Side-chain swaps in a minibinder against a Streptomyces FlgD Ig-like domain

The target was a FlgD Ig-like domain-containing protein from Streptomyces, possibly a single domain of it. The site comprised a face of β-strands and adjoining loops. All structures and binding outcomes described here were computed, not measured.

Target: MALDTRNDYEPDEKPSFRMRATNTSSTHCKADFGPKAAVLTIQNDSAEVVWSSKDCPRPGQDLVLNVPAKSAISHTVEWDRTRSEPKCATPPAGRVPAGTYLVELRFPGEPVKPQSFVLKKG

Starting binder (65 residues): SPEELAAREEALKLALKAAIGAKVRVYERIERRGGATEEDERELRRIWRELEAISEALREVKQAQ

Predicted structure:
Amino acid sequence: MALDTRNDYEPDEKPSFRMRATNTSSTHCKADFGPKAAVLTIQNDSAEVVWSSKDCPRPGQDLVLNVPAKSAISHTVEWDRTRSEPKCATPPAGRVPAGTYLVELRFPGEPVKPQSFVLKKG
Amino acid sequence: SPEELAAREEALKLALKAAIGAKVRVYERIERRGGATEEDERELRRIWRELEAISEALREVKQAQ
């Protein structure tokens, strides 16, 4: 599993996070890109979590895809710059401020995959 | 101890901020040049591995609290 994102985003852009699953074997396999299986977590520059894909997933968002032998697939998640809270609790209103952020991908059996990005001032 | 865990967490946050800053400086260098070299890509991979290690350590410290 790999995680890609742009280095920076303009105020009117939604950050996007591309998760890539590569199958190097000679048989097909499955990759679960669902919001609770491939967990994305975003932290601010104080290492405080502002959003996570597992906090308030919509029902039926499971996404298990087949990865053909010796091939790769990807799935992209867009973030609207709003905070989230566990168990769909009400988060602080409004978009997160401009600054530097870290997105992390946590996938079972693999190390955390971090990427940093900048939300530019408007 | 709670005090030792808190101190380790703060040290890891500083290390995280430093690693992110190093990444920003590499991207600034790439932009000035108009393209990335193999050396730049190697440095970005090294920084990414450092970020990975720091992120995992922070998770472990927070879980222990």
């Amino acid at each position: 599993m790999a995680l890609d994102t742009r280095n920076d985003y303009e105020p009117d852009e939604k950050p996007s996070f591309r998760m890539r699953a590569t199958n190097t074997s000679s048989t097909h396999c499955k990759a679960d890109f669902g919001p609770k299986a491939a967990v994305l977590t975003i932290q601010n520059d104080s290492a405080e979590v502002v959003w996570s894909s597992k906090d308030c997933p919509r029902p039926g968002q499971d996404l298990v895809l087949n990865v053909p032998a010796k091939s790769a697939i990807s799935h992209t998640v867009e973030w609207d710059r709003t905070r989230s809270e566990p168990k769909c609790a009400t988060p602080p209103a409004g978009r997160v401020p401009a600054g530097t952020y870290l997105v992390e991908l946590r996938f079972p059996g693999e190390p955390v995959k971090p990427q940093s990005f900048v939300l530019k001032k408007g | 101890s709670p005090e030792e865990l808190a101190a380790r967490e703060e040290a890891l946050k500083l290390a995280l901020k430093a690693a992110i800053g190093a990444k920003v400086r590499v991207y600034e260098r790439i932009e000035r040049r108009g393209g990335a070299t193999e050396e730049d890509e190697r440095e970005l991979r090294r920084i990414w591995r450092e970020l990975e290690a720091i992120s995992e350590a922070l998770r472990e410290v927070k879980q222990a609290q």

Initially, on binder helix 1, K13, L16, I20 and Y27 rested against target A47, L102, S116 and N7, respectively, and K23 hydrogen-bonded to target S116. On helix 2, L51 and E52 lay against target P114, and S55 hydrogen-bonded to target E104. Each mutant carried one swap and was compared with the incumbent, the best design up to that point.

1. Introducing Y27M gave tighter predicted binding. Methionine, like tyrosine, packed against target N7, and binder R59 gained contact with target R106. A flexible, nonpolar chain may have fitted this loop better than a rigid ring. The mutant became the incumbent.

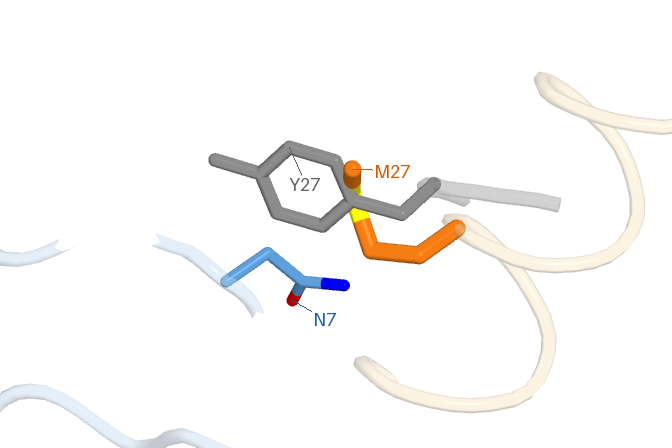
Y27M beside target N7, with the old side chain in gray, the new one in orange and target residues in blue. Only one of the repeated predictions is pictured each time, with dashes for its possible hydrogen bonds; only those that persist from model to model count as bonds in the text.

2. Modelling placed L44N, in helix 2, far below the incumbent. The leucine had made no consistent target contact, and the mutant could not be placed reliably. Asparagine favors helices less than leucine and may have disturbed the binder's own fold. L44 was retained.

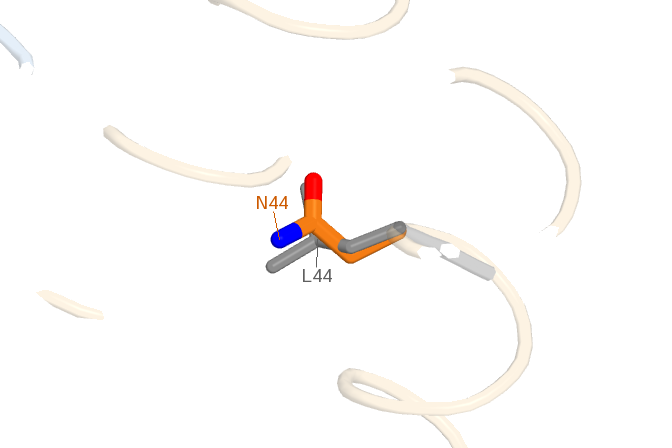
L44N laid onto the earlier design's pose, with no target residue close enough to draw.

3. In the modelled complex, the I20K mutant bound far less favorably. Isoleucine in helix 1 had covered target T100, L102 and S116, whereas lysine yielded no dependable binding geometry. Burying a charge against this uncharged patch was probably costly, and the swap was dropped.

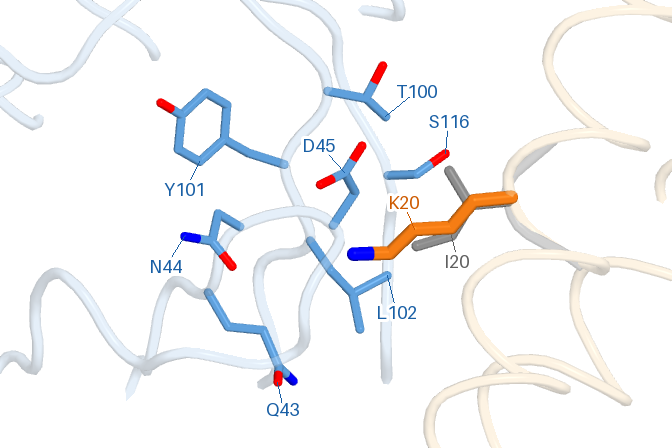
I20K laid onto the earlier design's pose, near target T100, L102 and S116.

4. With I20M, binding was predicted to improve greatly. Methionine kept target T100 and L102, left S116, and reached D45 and Y101. Binder K17 also met target D45, while K23 lost a hydrogen bond to target S116. An unbranched chain apparently extended across the patch without bringing a charge into it. The swap was carried forward.

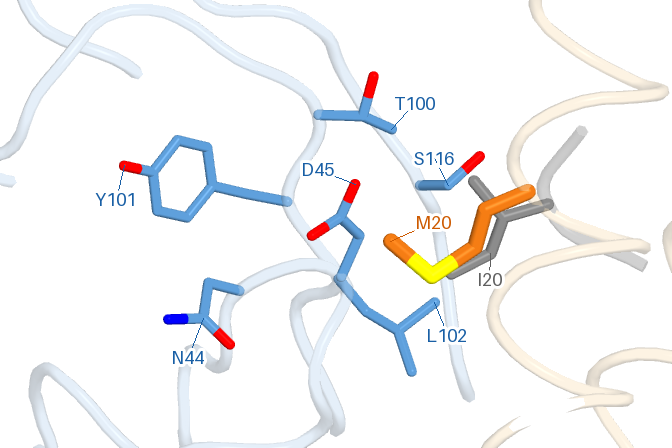
I20M with target D45, T100, Y101, L102 and S116.

5. K23N produced much looser predicted binding and was rejected. Lysine had hydrogen-bonded to target N7 and the S116 backbone; asparagine merely rested against S116, probably being too short to bridge the two. Binder V24 gained target V118, while S55 lost target P114.

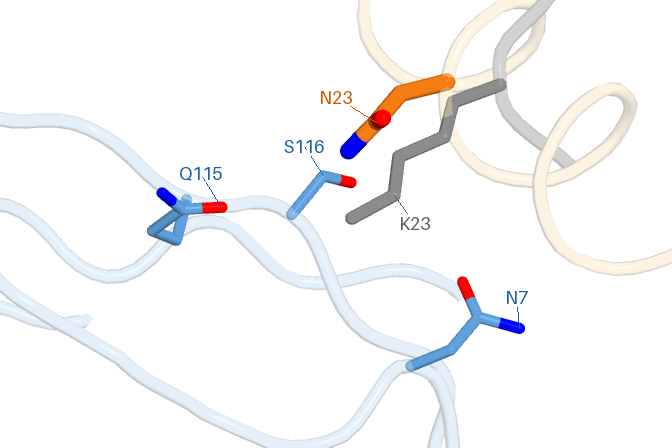
K23N with target N7, Q115 and S116.

6. The calculations put M27K well below the incumbent. Lysine still lay against target N7. Binder W48 gained packing with target P114 as S55 lost it, and E56 formed a salt bridge with target R106. These contacts did not explain the large decline, although a charge may have been unwelcome beside N7. M27 stayed.

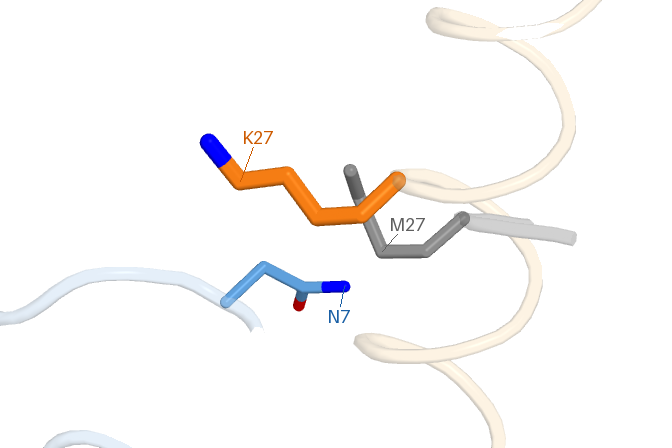
M27K beside target N7.

7. The K13Q mutant bound far less favorably in the model and was discarded. Glutamine preserved the contact with target A47, and binder K23 regained a hydrogen bond to target S116. Neither accounted for the result. Lysine's positive charge may have mattered near this loop, which includes target D45.

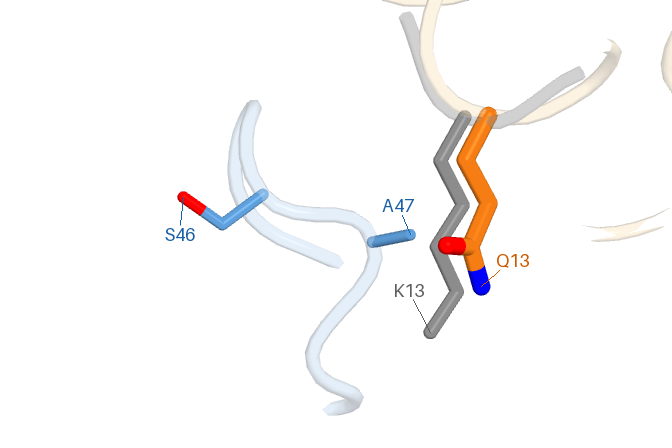
K13Q with target S46 and A47.

8. With K23R, binding was expected to weaken. Arginine kept the hydrogen bonds to target N7 and the S116 backbone and added packing on S116. Binder E56 paired with target R106, while S55 lost target P114. Arginine had the reach that asparagine lacked, but its broad tip may have fitted less well than lysine's. K23 was kept.

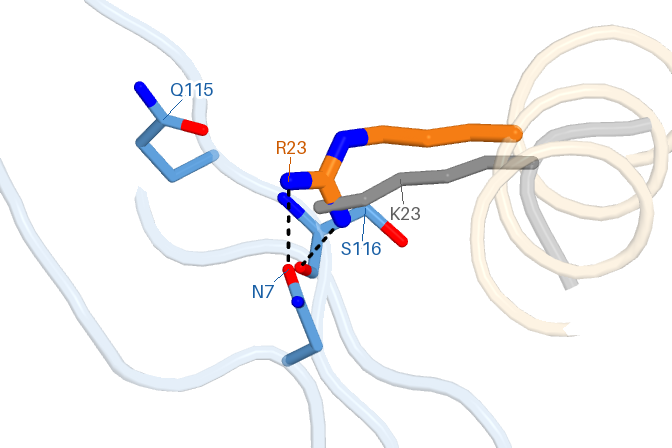
K23R with target N7, Q115 and S116.

9. Introducing E52V loosened predicted binding sharply. Glutamate had formed a salt bridge with target K113 and rested on P114. The binder now adopted a different pose, with valine against target T100, L102 and S116. Replacing a charge with a nonpolar group may have undone the alignment of helix 2. The incumbent stood.

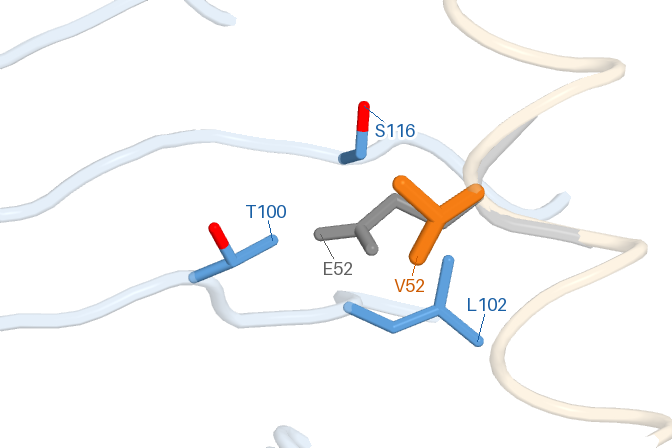
E52V with target T100, L102 and S116, the old binder laid onto the new pose.

10. Modelling placed W48Q above the incumbent, which it replaced. Glutamine preserved tryptophan's hydrogen bond to the target P114 backbone. Binder E56 gained a hydrogen bond to the target V112 backbone, and R59 packed against V112. A smaller donor may have let helix 2 settle against this loop.

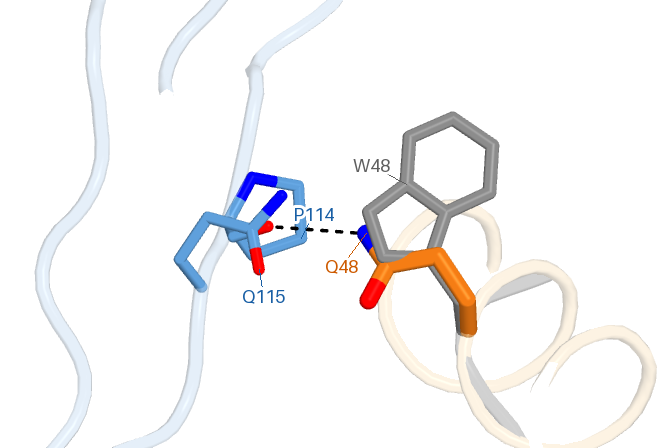
W48Q with target P114 and Q115.

11. In the computed complex, the K13P mutant bound less favorably and was set aside. Proline still touched target A47, but binder L16 moved from target L102 to A47, and S55 lost target V112. Proline removed the charge and may have distorted helix 1, although why it cost less than glutamine was unclear.

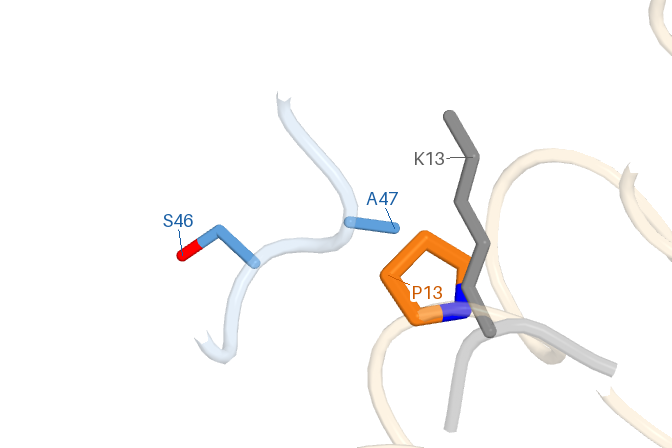
K13P with target S46 and A47.

12. With L51F, binding was predicted to improve. Leucine had only grazed target L102, P114 and S116, whereas the larger ring packed against L102 and S116, probably filling a gap. On helix 1, L16 shifted from target L102 to A47, K17 formed a salt bridge with target D45, and M20 reached target N44. Binder S55 and E56 lost their contacts with target V112. The mutant became the incumbent.

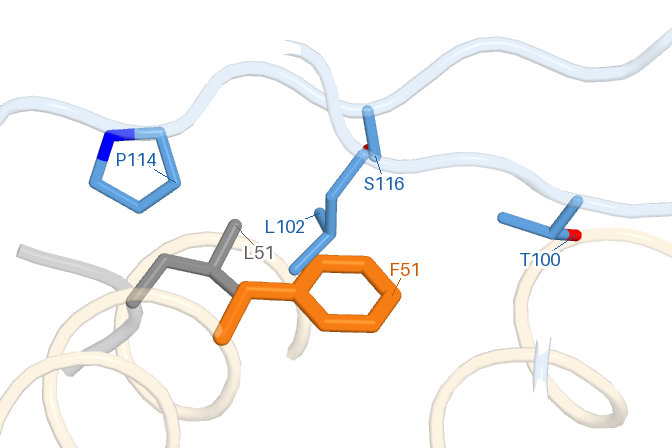
L51F with target T100, L102, P114 and S116.

13. F51M gave looser predicted binding. Like the earlier leucine, methionine only brushed target L102, P114 and S116. Binder L16 returned from target A47 to L102, and the K17 salt bridge and M20 contact with target N44 disappeared. Helix 2 gained contacts with target P111 and V112, but nonpolar character alone seemed unable to replace the ring. F51 remained.

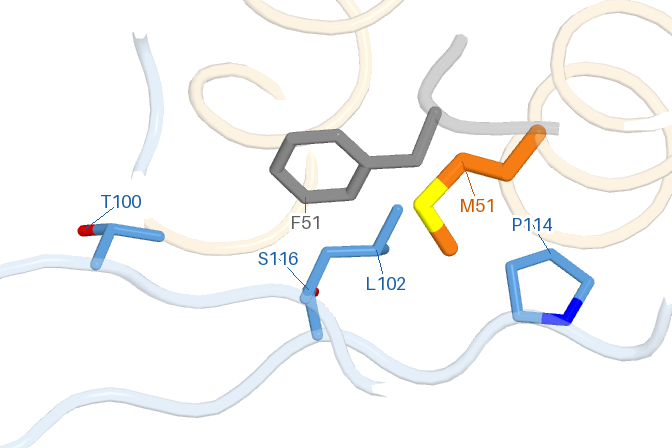
F51M with target T100, L102, P114 and S116.

14. The calculations placed K13I far below the incumbent. The binder took up another pose, with isoleucine against target P114 instead of A47. Every replacement tried here had removed a positive charge, suggesting that lysine helped orient the binder, although the contacts did not establish this. K13 was retained.

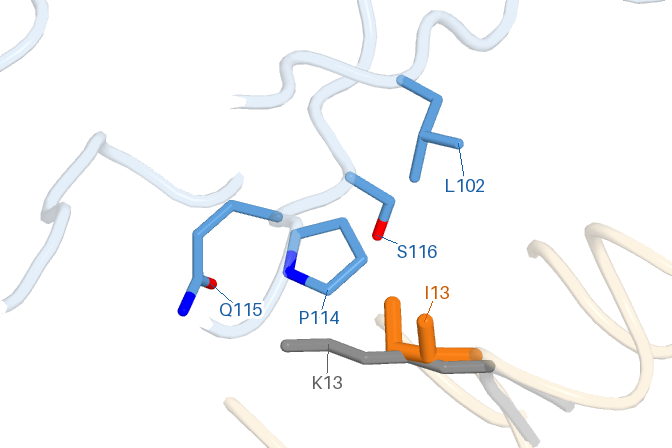
K13I with target L102, P114, Q115 and S116, the old binder laid onto the new pose.

15. The K23H mutant bound much less favorably in the model and was rejected. Lysine had hydrogen-bonded to target N7 and S116 while lying along T100 and V118; histidine engaged only S116. Also lost were the binder K17 salt bridge, the M20 backbone hydrogen bond to target T100, and V24 packing on target G99. Like asparagine, histidine probably lacked the necessary reach.

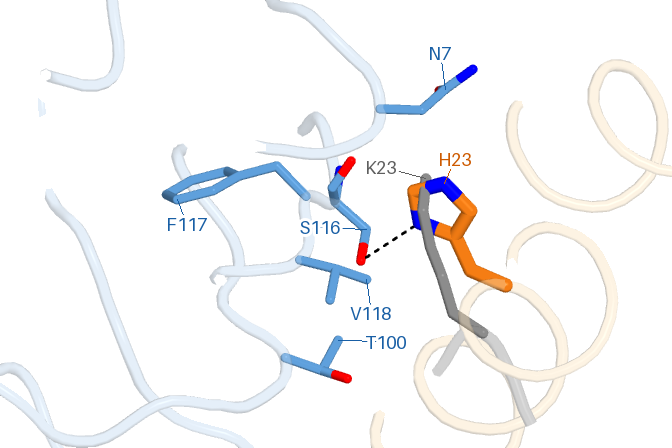
K23H with target N7, T100, S116 and V118.

16. With F51I, binding was expected to weaken. Isoleucine kept target L102 but lost S116. Binder Q48 gained a hydrogen bond to target S116, while S55 lost target P114. The smaller side chain apparently covered too little of the strand face, and F51 stayed.

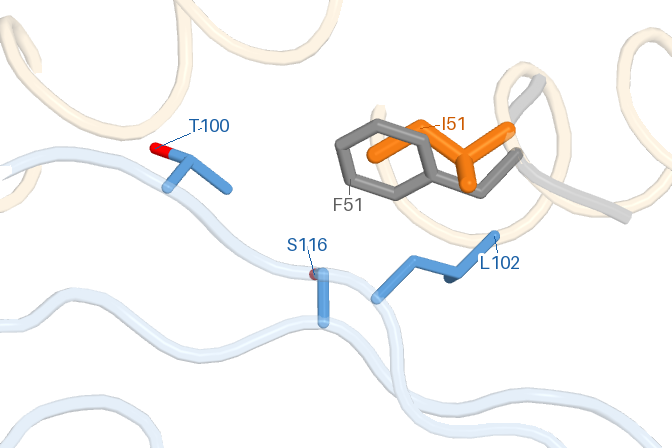
F51I with target T100, L102 and S116.

The best design overall was the mutant from paragraph 12, which combined Y27M, I20M, W48Q and L51F. It was predicted to bind far more favorably than the starting binder, with a confidently modelled interface.

Final binder: SPEELAAREEALKLALKAAMGAKVRVMERIERRGGATEEDERELRRIQREFEAISEALREVKQAQ

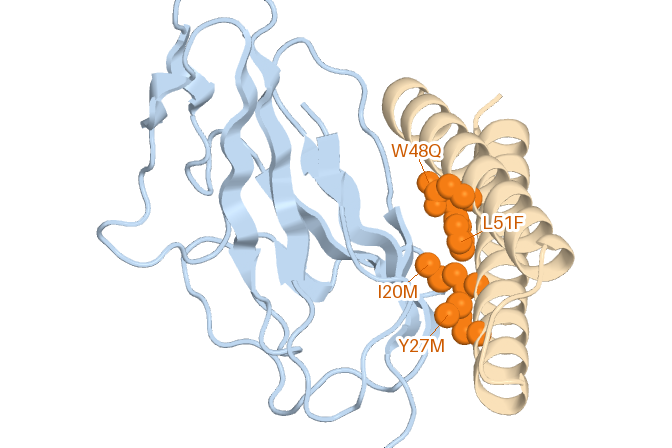
The final complex, with the target in pale blue, the binder in pale orange and the side chains that differ from the start as orange spheres.

For this target, the predictions favored a nonpolar center around target T100 and L102, covered by a long, flexible methionine at binder position 20 and an aromatic ring at 51. They favored lysine at 23, bridging target N7 and S116, methionine at 27 beside the N7 loop, and a modestly sized hydrogen-bond donor at 48 for the target P114 backbone. K13, L44 and E52 were best left in place. Salt bridges from binder K17, E31 and R59 to target D45, K120 and E104, respectively, bordered the final interface, although those positions were not varied. The predictions argued against lysine at 20 or 27, shorter or bulkier residues at 23, aliphatic residues at 51, asparagine at 44, and removal of the charge at 13 or 52.